Client: The target is phosphoglycerate mutase from Pneumocystis.

Target sequence: MRVILIRHGETDFNKNHRLQGSLDIPLNEKGKEQSLKLLKRLSTLEIDKIFCSNLIRARDTIEPFLKSKGNITCEYYEELQENCLGKLNGLTWEEINLKLKEENKTLDDYGENKKKFISRIMKFWKKKIIPIRNEISTLIVITHGGYIVTLVSHLVKLGFLDIPEGIKINGPPKNCSMSVIDIRDELLYDLLSYSDDIHLSS

Starting minibinder sequence: MDFSEEELKEIDKAVEEVKELLGDSGIDEKYIREAVEFSFAHMIADGLEELNPELIKRLIMENPDVKEFKEEMMALALKGEIN

This is the structural model for those sequences.
Amino acid sequence: MRVILIRHGETDFNKNHRLQGSLDIPLNEKGKEQSLKLLKRLSTLEIDKIFCSNLIRARDTIEPFLKSKGNITCEYYEELQENCLGKLNGLTWEEINLKLKEENKTLDDYGENKKKFISRIMKFWKKKIIPIRNEISTLIVITHGGYIVTLVSHLVKLGFLDIPEGIKINGPPKNCSMSVIDIRDELLYDLLSYSDDIHLSS
Amino acid sequence: MDFSEEELKEIDKAVEEVKELLGDSGIDEKYIREAVEFSFAHMIADGLEELNPELIKRLIMENPDVKEFKEEMMALALKGEIN
Repeated sequence: MRVILIRHGETDFNKNHRLQGSLDIPLNEKGKEQSLKLLKRLSTLEIDKIFCSNLIRARDTIEPFLKSKGNITCEYYEELQENCLGKLNGLTWEEINLKLKEENKTLDDYGENKKKFISRIMKFWKKKIIPIRNEISTLIVITHGGYIVTLVSHLVKLGFLDIPEGIKINGPPKNCSMSVIDIRDELLYDLLSYSDDIHLSS
Repeated sequence: MDFSEEELKEIDKAVEEVKELLGDSGIDEKYIREAVEFSFAHMIADGLEELNPELIKRLIMENPDVKEFKEEMMALALKGEIN
């Protein structure tokens, strides 16, 4: 089964370098344009099913495609949400860094710590994604930047996935980009691309 | 892929626990650390709160290197037997 991980389109919080977390921030105008370009690319693919974060920025990223196809199953999940950082939500990274230094704390002191976030991601992978690997050929997953980079990084640490030569994982993928995992076996995956945004180029 | 500073503290503690359980076995410290790091990743993925140093020690003793350790750990993970 091929799993296509898509980061939602741009929001004003992305543009202004603000942490969004579980805040329900909508796409900005560029994010809406990105969703239309994504529709064109997805229309060239045979897609069997879509899992989507229930946050509005994720839903609105895939909505143009769903309206155009009408017959593809899309399921919405809270489990696909971004890392929830509690009181840090809405702050710029500069404001966060100052707050952490001033309080002598880390990101793990706020909201959903790294272990809980990884555990939530891996539970969804094991219970929702892996069980359908022999039932469908192509799954789209609309989620968030922190989610995707954390999933891919942890699959590497588990020994299920190797990063091929020529792919770099320097952080969250770009907005509205595709990162593709090919599931060959329950414990054996291939990373085919990361942060592929070719459809966003004119 | 790097572990966070807090994760490294937990890993360091578990490495010392496994080393103590192994005693003067002559097992390479690099092997011990890699085995603990791999087990730590699986612990988190399974939603477990703590490593099992006795299991890690046993698997180190039964496997000649970290490659075979990882293969056996992954086989146990498939069966739900990482306790």

Consultant: All structures and effects here are computed, by assessing the interface in predicted models, and none is measured.

Client: The first step is F40->Y in the binder's helix 2, where the phenylalanine only grazes the target's K115. What happens?

Consultant: The mutation is predicted to be beneficial, and this variant becomes the baseline, the best design so far. Y40 also just grazes K115, so the contacts don't explain why the added hydroxyl helps.

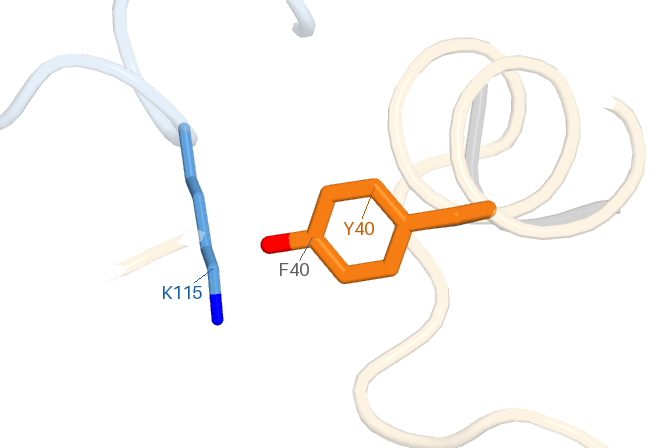
F40->Y beside target K115, with the old side chain gray, the new one orange and the target residue blue. The close-ups each come from a single predicted structure, whose polar contacts are dashed; the text goes by what most predictions agree on, which may be fewer bonds.

Client: Binder I44, also in helix 2, rests against target K115, I118 and H154, with a backbone hydrogen bond to S119. What about I44->Y?

Consultant: It is predicted to impair binding greatly, so I44 stays. The variant has no reliable placement on the target. A large aromatic ring may not fit where the compact isoleucine sits.

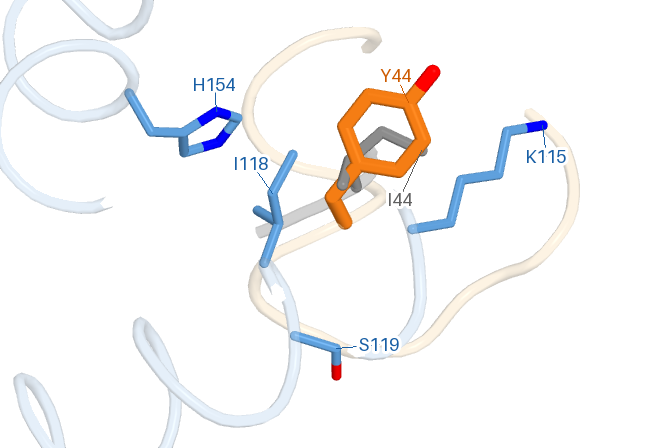
I44->Y with target K115, I118, S119 and H154.

Client: G47->T changes a binder loop glycine that lightly brushes target S119. How does it fare?

Consultant: The calculation strongly disfavors it, and the glycine is kept. No dependable binding mode emerges. Glycine allows backbone angles that are difficult for a branched residue like threonine, and the turn after helix 2 may need that freedom.

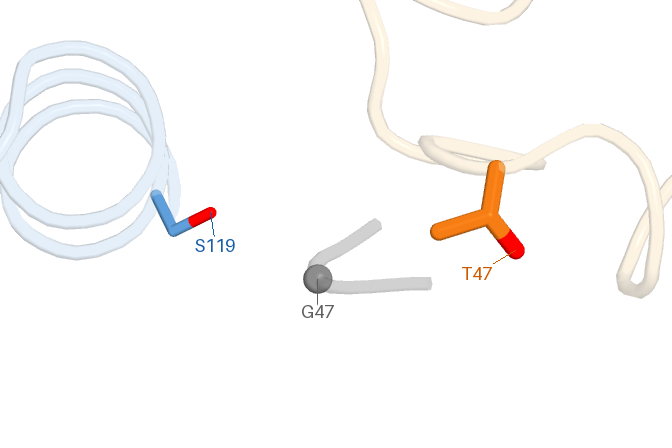
G47->T laid onto the baseline's pose, near target S119.

Client: What does I44->A do to the position that meets target K115, I118, S119 and H154?

Consultant: This variant is predicted to bind much more weakly and is set aside. Its position on the target is uncertain. Alanine probably leaves too little side chain to pack, which, together with the tyrosine result, suggests a need for a particular size and shape.

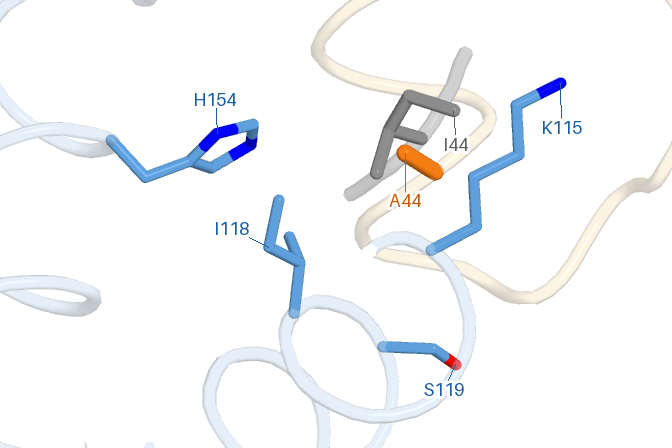
I44->A with target K115, I118, S119 and H154.

Client: Binder F38, in helix 2, lies against target L158 and G159. What is the effect of F38->I?

Consultant: It is predicted to be highly deleterious, so F38 remains. The model gives no trustworthy arrangement of the complex. Isoleucine is still hydrophobic, but it may lack the reach and flat face needed where the target's helix runs into a loop.

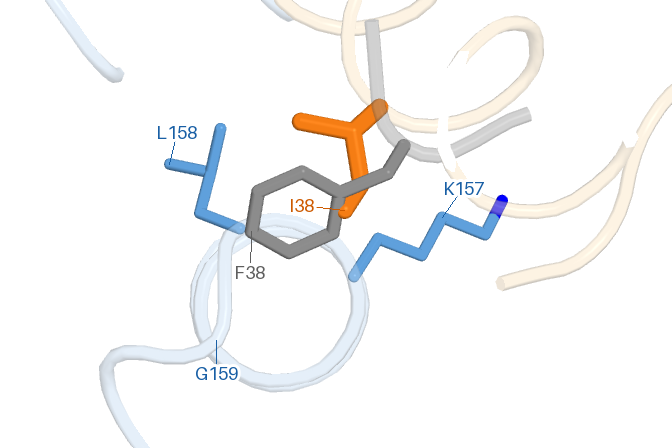
F38->I laid onto the baseline's pose, with target K157, L158 and G159.

Client: In helix 1, binder E7 lies against target K114 and forms a salt bridge with it. And E7->Y?

Consultant: That is predicted to impair binding, and the baseline keeps E7. The new contacts can't be assigned with confidence, but tyrosine has no negative charge to pair with the lysine, which is a plausible cost.

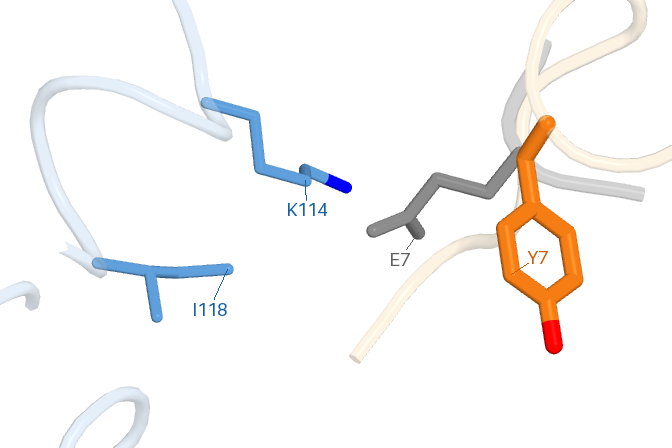
E7->Y with target K114 and I118.

Client: F38->M puts a flexible chain in place of the ring lying on target L158 and G159. What comes of it?

Consultant: Much weaker binding is predicted, so the baseline stands. There is again no convincing docked position. With both methionine and isoleucine disfavored, hydrophobicity alone seems insufficient, and the ring's shape may be what counts.

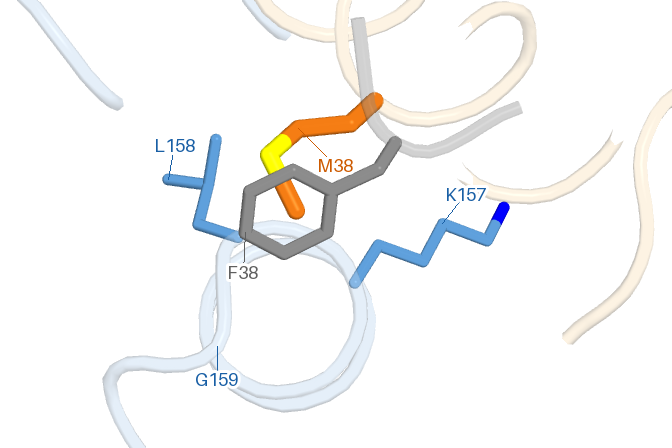
F38->M laid onto the baseline's pose, with target K157, L158 and G159.

Client: How about I44->H, at the isoleucine that sits against target K115, I118 and H154?

Consultant: It is strongly disfavored by the calculation and is not kept. The bound arrangement is unresolved. Histidine is flat and polar, probably a poor match for I118 and the hydrocarbon stem of K115.

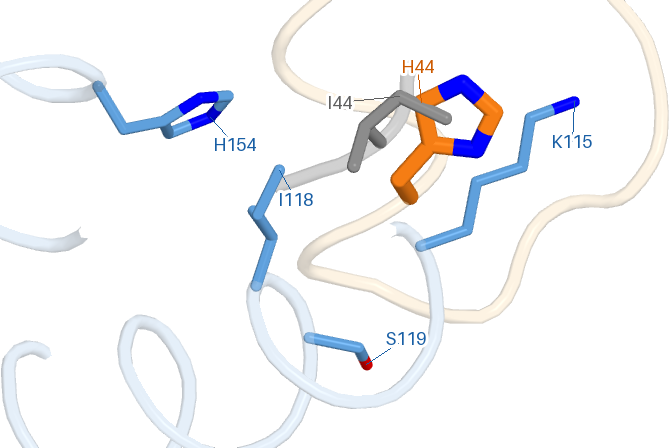
I44->H with target K115, I118, S119 and H154.

Client: The next step is A41->L in helix 2. The alanine touches target K157 and has a backbone hydrogen bond to target H154. What is the result?

Consultant: The variant is predicted to bind much more tightly and becomes the baseline, carrying Y40 and L41. The leucine lies against K157, the bond to H154 is gone, and the binder shifts. Binder Y40 now hydrogen-bonds to target K115, and binder L78 reaches target F160. Binder M1 and F3 leave target S153 and K157, respectively, and binder E6 moves away from the like-charged target D108. The benefit probably comes from this reseating as a whole, since leucine itself gains no new partner.

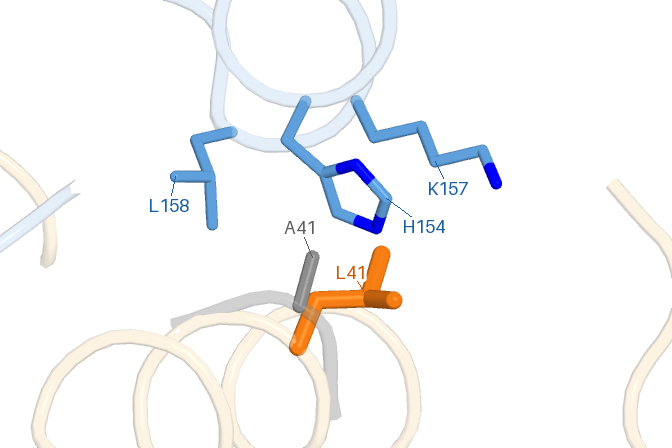
A41->L with target H154, K157 and L158.

Client: Now E7->I and L78->I come together. In this baseline, binder E7 only skims target K115, while binder L78, in helix 4, nestles among target K126, F160, E186 and L187. How does the pair do?

Consultant: It is predicted to be very deleterious, and neither mutation is retained. The binder can't be placed reliably. Isoleucine branches closer to the backbone than leucine and might fit poorly at position 78, but the two effects can't be separated.

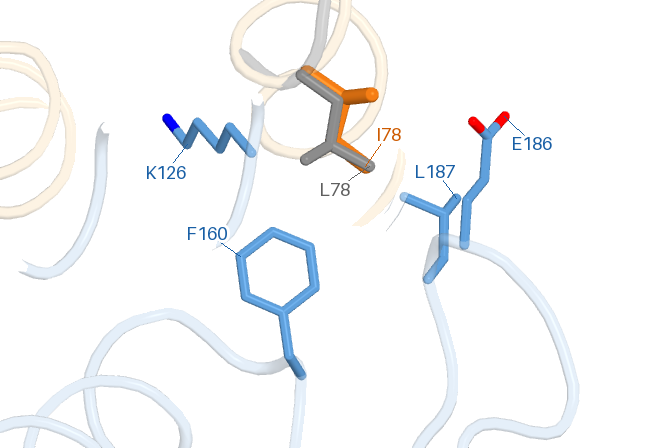
L78->I laid onto the baseline's pose, with target K126, F160, E186 and L187.

Client: What about L78->K alone, in that same patch of target K126, F160, E186 and L187?

Consultant: The calculation disfavors it heavily, so L78 stays. No credible bound structure results. Although lysine could in principle pair with E186, it would bring a charge next to the nonpolar F160 and L187 and the positive K126, which likely costs more.

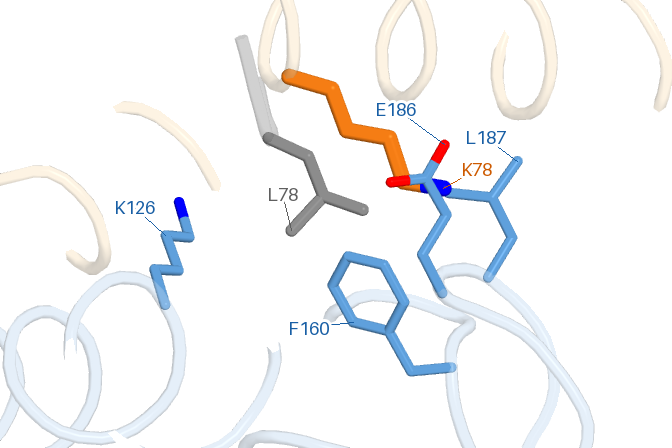
L78->K laid onto the baseline's pose, with target K126, F160, E186 and L187.

Client: Y40->Q replaces the binder tyrosine that hydrogen-bonds to target K115. What does the prediction say?

Consultant: Binding is predicted to be weaker, and Y40 is retained. Q40 makes no consistent contact with the target. Glutamine can form hydrogen bonds too, but the longer, rigid tyrosine may be better at holding a polar group within the lysine's reach.

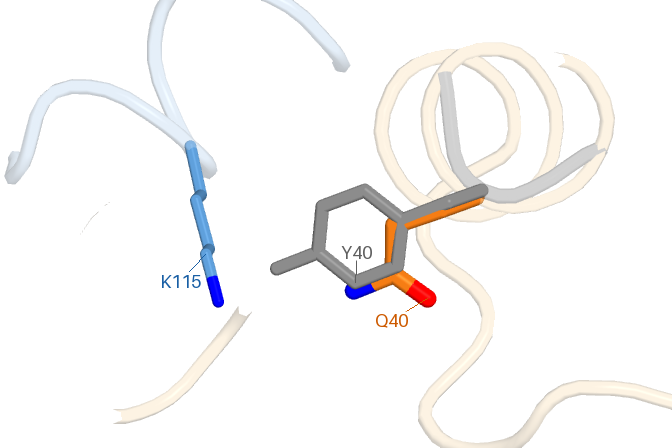
Y40->Q beside target K115.

Client: Binder M74, in helix 4, sits against target G159 and F160. What follows from M74->Y?

Consultant: It is predicted to impair binding severely, so the methionine stays. Y74 contacts target F160, E186 and L187 and hydrogen-bonds to the E186 backbone, but the binder moves. Its F38 trades target G159 for F160, its L41 picks up target H154, and its H42 loses both target F160 and a hydrogen bond to the target's L158 backbone. The bulkier ring seems to make its own contacts at its neighbors' expense.

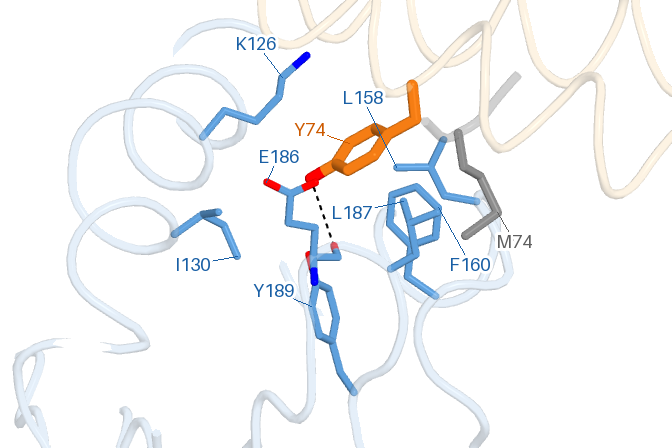
M74->Y with surrounding target residues, including F160, E186 and L187.

Client: H42->I changes that helix 2 histidine, which touches target L158 and F160 and bonds to the L158 backbone. How does it compare?

Consultant: Far weaker binding is predicted, and H42 is kept. I42 touches only L158, and the binder shifts. Its F38 and M74 leave target G159 and its A45 leaves L158, while its D2 and L41 gain backbone hydrogen bonds to target K157 and H154, respectively. Isoleucine's side chain can't hydrogen-bond, so the histidine's bond probably helps align the binder on this surface.

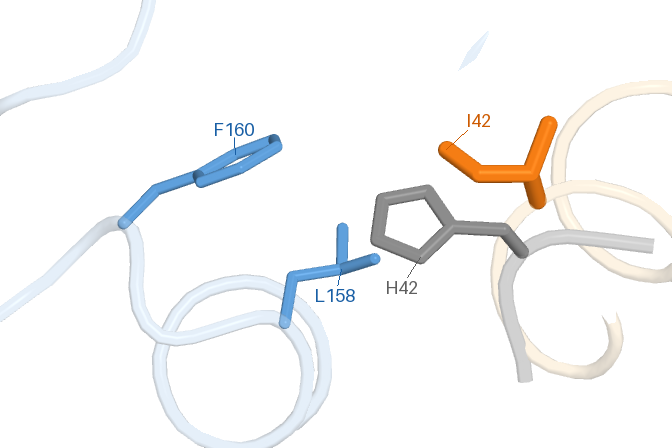
H42->I with target L158 and F160.

Client: This step combines I44->T and L78->Q. Binder I44 now rests on target K115 and I118, and binder L78 on target K126, F160, E186 and L187. What happens?

Consultant: The combination is strongly disfavored by the calculation, leaving the baseline unchanged. The model settles on no clear binding mode. Both mutations make nonpolar contact residues more polar, and either or both could be responsible.

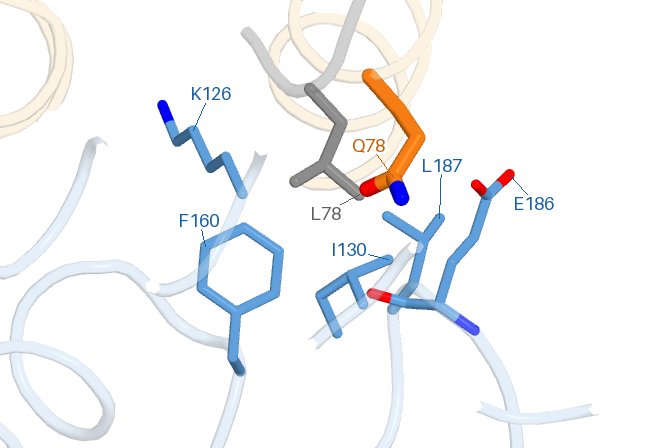
L78->Q laid onto the baseline's pose, with target K126, I130, F160, E186 and L187.

Client: Binder D46, in helix 2, forms a salt bridge with target K126. What about D46->Y?

Consultant: A large deleterious effect is predicted, so D46 remains. The complex is too uncertain to read contacts from. Losing the charge pair is a likely cause, and the ring's bulk may add to it.

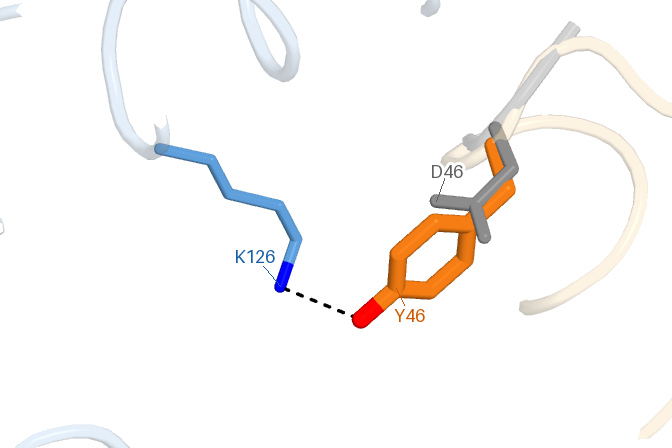
D46->Y beside target K126.

Client: F38->G comes with E71->Y. Binder F38 covers target L158 and G159, and binder E71, in helix 4, hardly reaches target L187. How do they fare?

Consultant: Together they are predicted to impair binding, and neither is carried forward. Y71 lies against L187, but G38 has no lasting target contact. Binder H42 also loses its hydrogen bond to target L158, and binder A45 its contact with that residue. Removing the ring may loosen this patch, in line with the other mutations at position 38, though Y71's share is unknown.

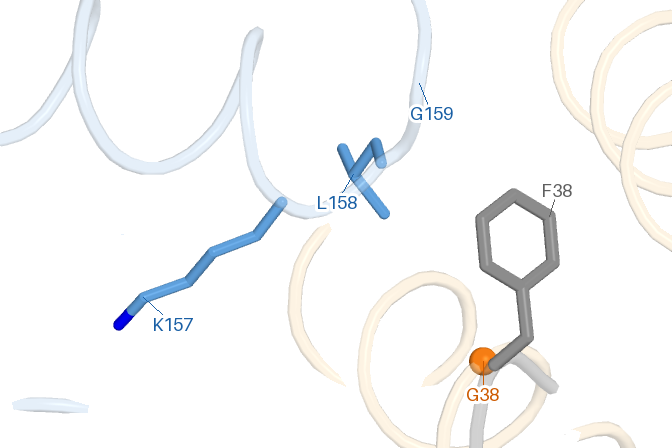
F38->G with target K157, L158 and G159.

Client: And V66->I with E71->R, both in helix 4? Binder V66 has no regular target contact, and binder E71 just brushes target L187.

Consultant: The pair is predicted to improve binding, and both join the baseline. I66 still has no regular contact and R71 only brushes L187, but binder A75 now rests against that leucine. A subtle adjustment of helix 4 is possible, although the contacts explain little and neither mutation can be credited alone.

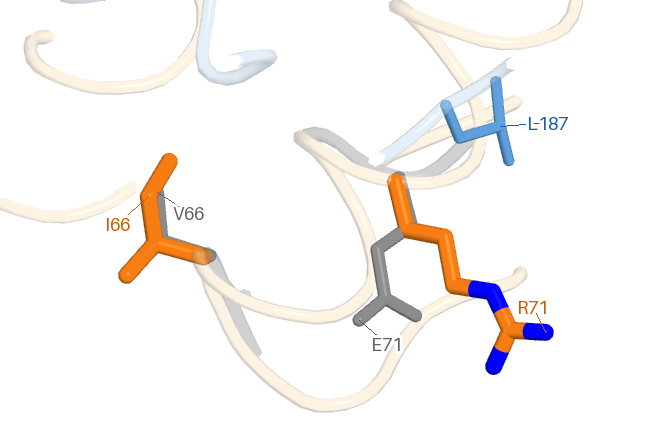
E71->R and V66->I, with target L187.

Client: Which design is best overall?

Consultant: It is the one carrying F40->Y, A41->L, V66->I and E71->R. It is predicted to bind much more tightly than the start, and its interface is modelled with confidence.

Final sequence: MDFSEEELKEIDKAVEEVKELLGDSGIDEKYIREAVEFSYLHMIADGLEELNPELIKRLIMENPDIKEFKREMMALALKGEIN

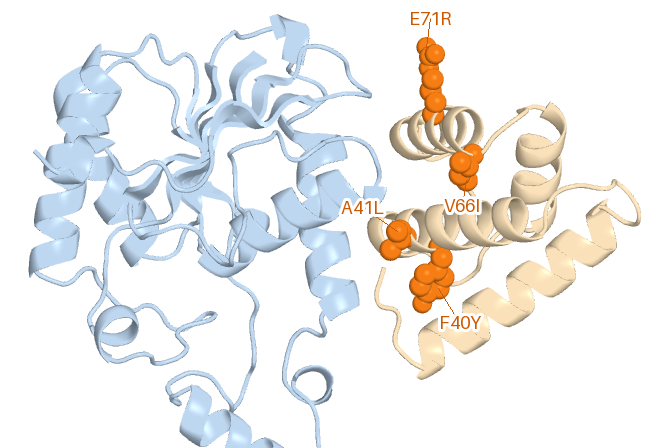
The whole final complex, with the target pale blue, the binder pale orange and the side chains that differ from the start as orange spheres.

Client: So what does this target want from a binder?

Consultant: The predictions favor closely fitted nonpolar side chains on binder helices 2 and 4. On helix 2, that means an aromatic F38 over target L158 and G159, leucine rather than alanine at 41 against target K157, and the aliphatic I44 against target K115. Binder A45 also meets target M122 and L158, though no step varies it. On helix 4, the flexible M74 and the leucine at 78 cover target F160 and L187, with binder A75 alongside. Binder I66 and R71 are supported only as a pair.

The predictions also favor well-placed polar partners: binder H42 bonding to the target's L158 backbone, the acidic D46 pairing with target K126, and binder Y40 and E7 offering a hydroxyl and a negative charge to target K115. They disfavor replacing those acids with tyrosine, removing the ring at binder position 38, making 44 smaller, bulkier or polar, putting a positive charge at 78, and trading the loop glycine at 47 for threonine. They also argue against tyrosine at 74 or isoleucine at 42, each of which shifts the modelled binder and costs it the hydrogen bond to target L158.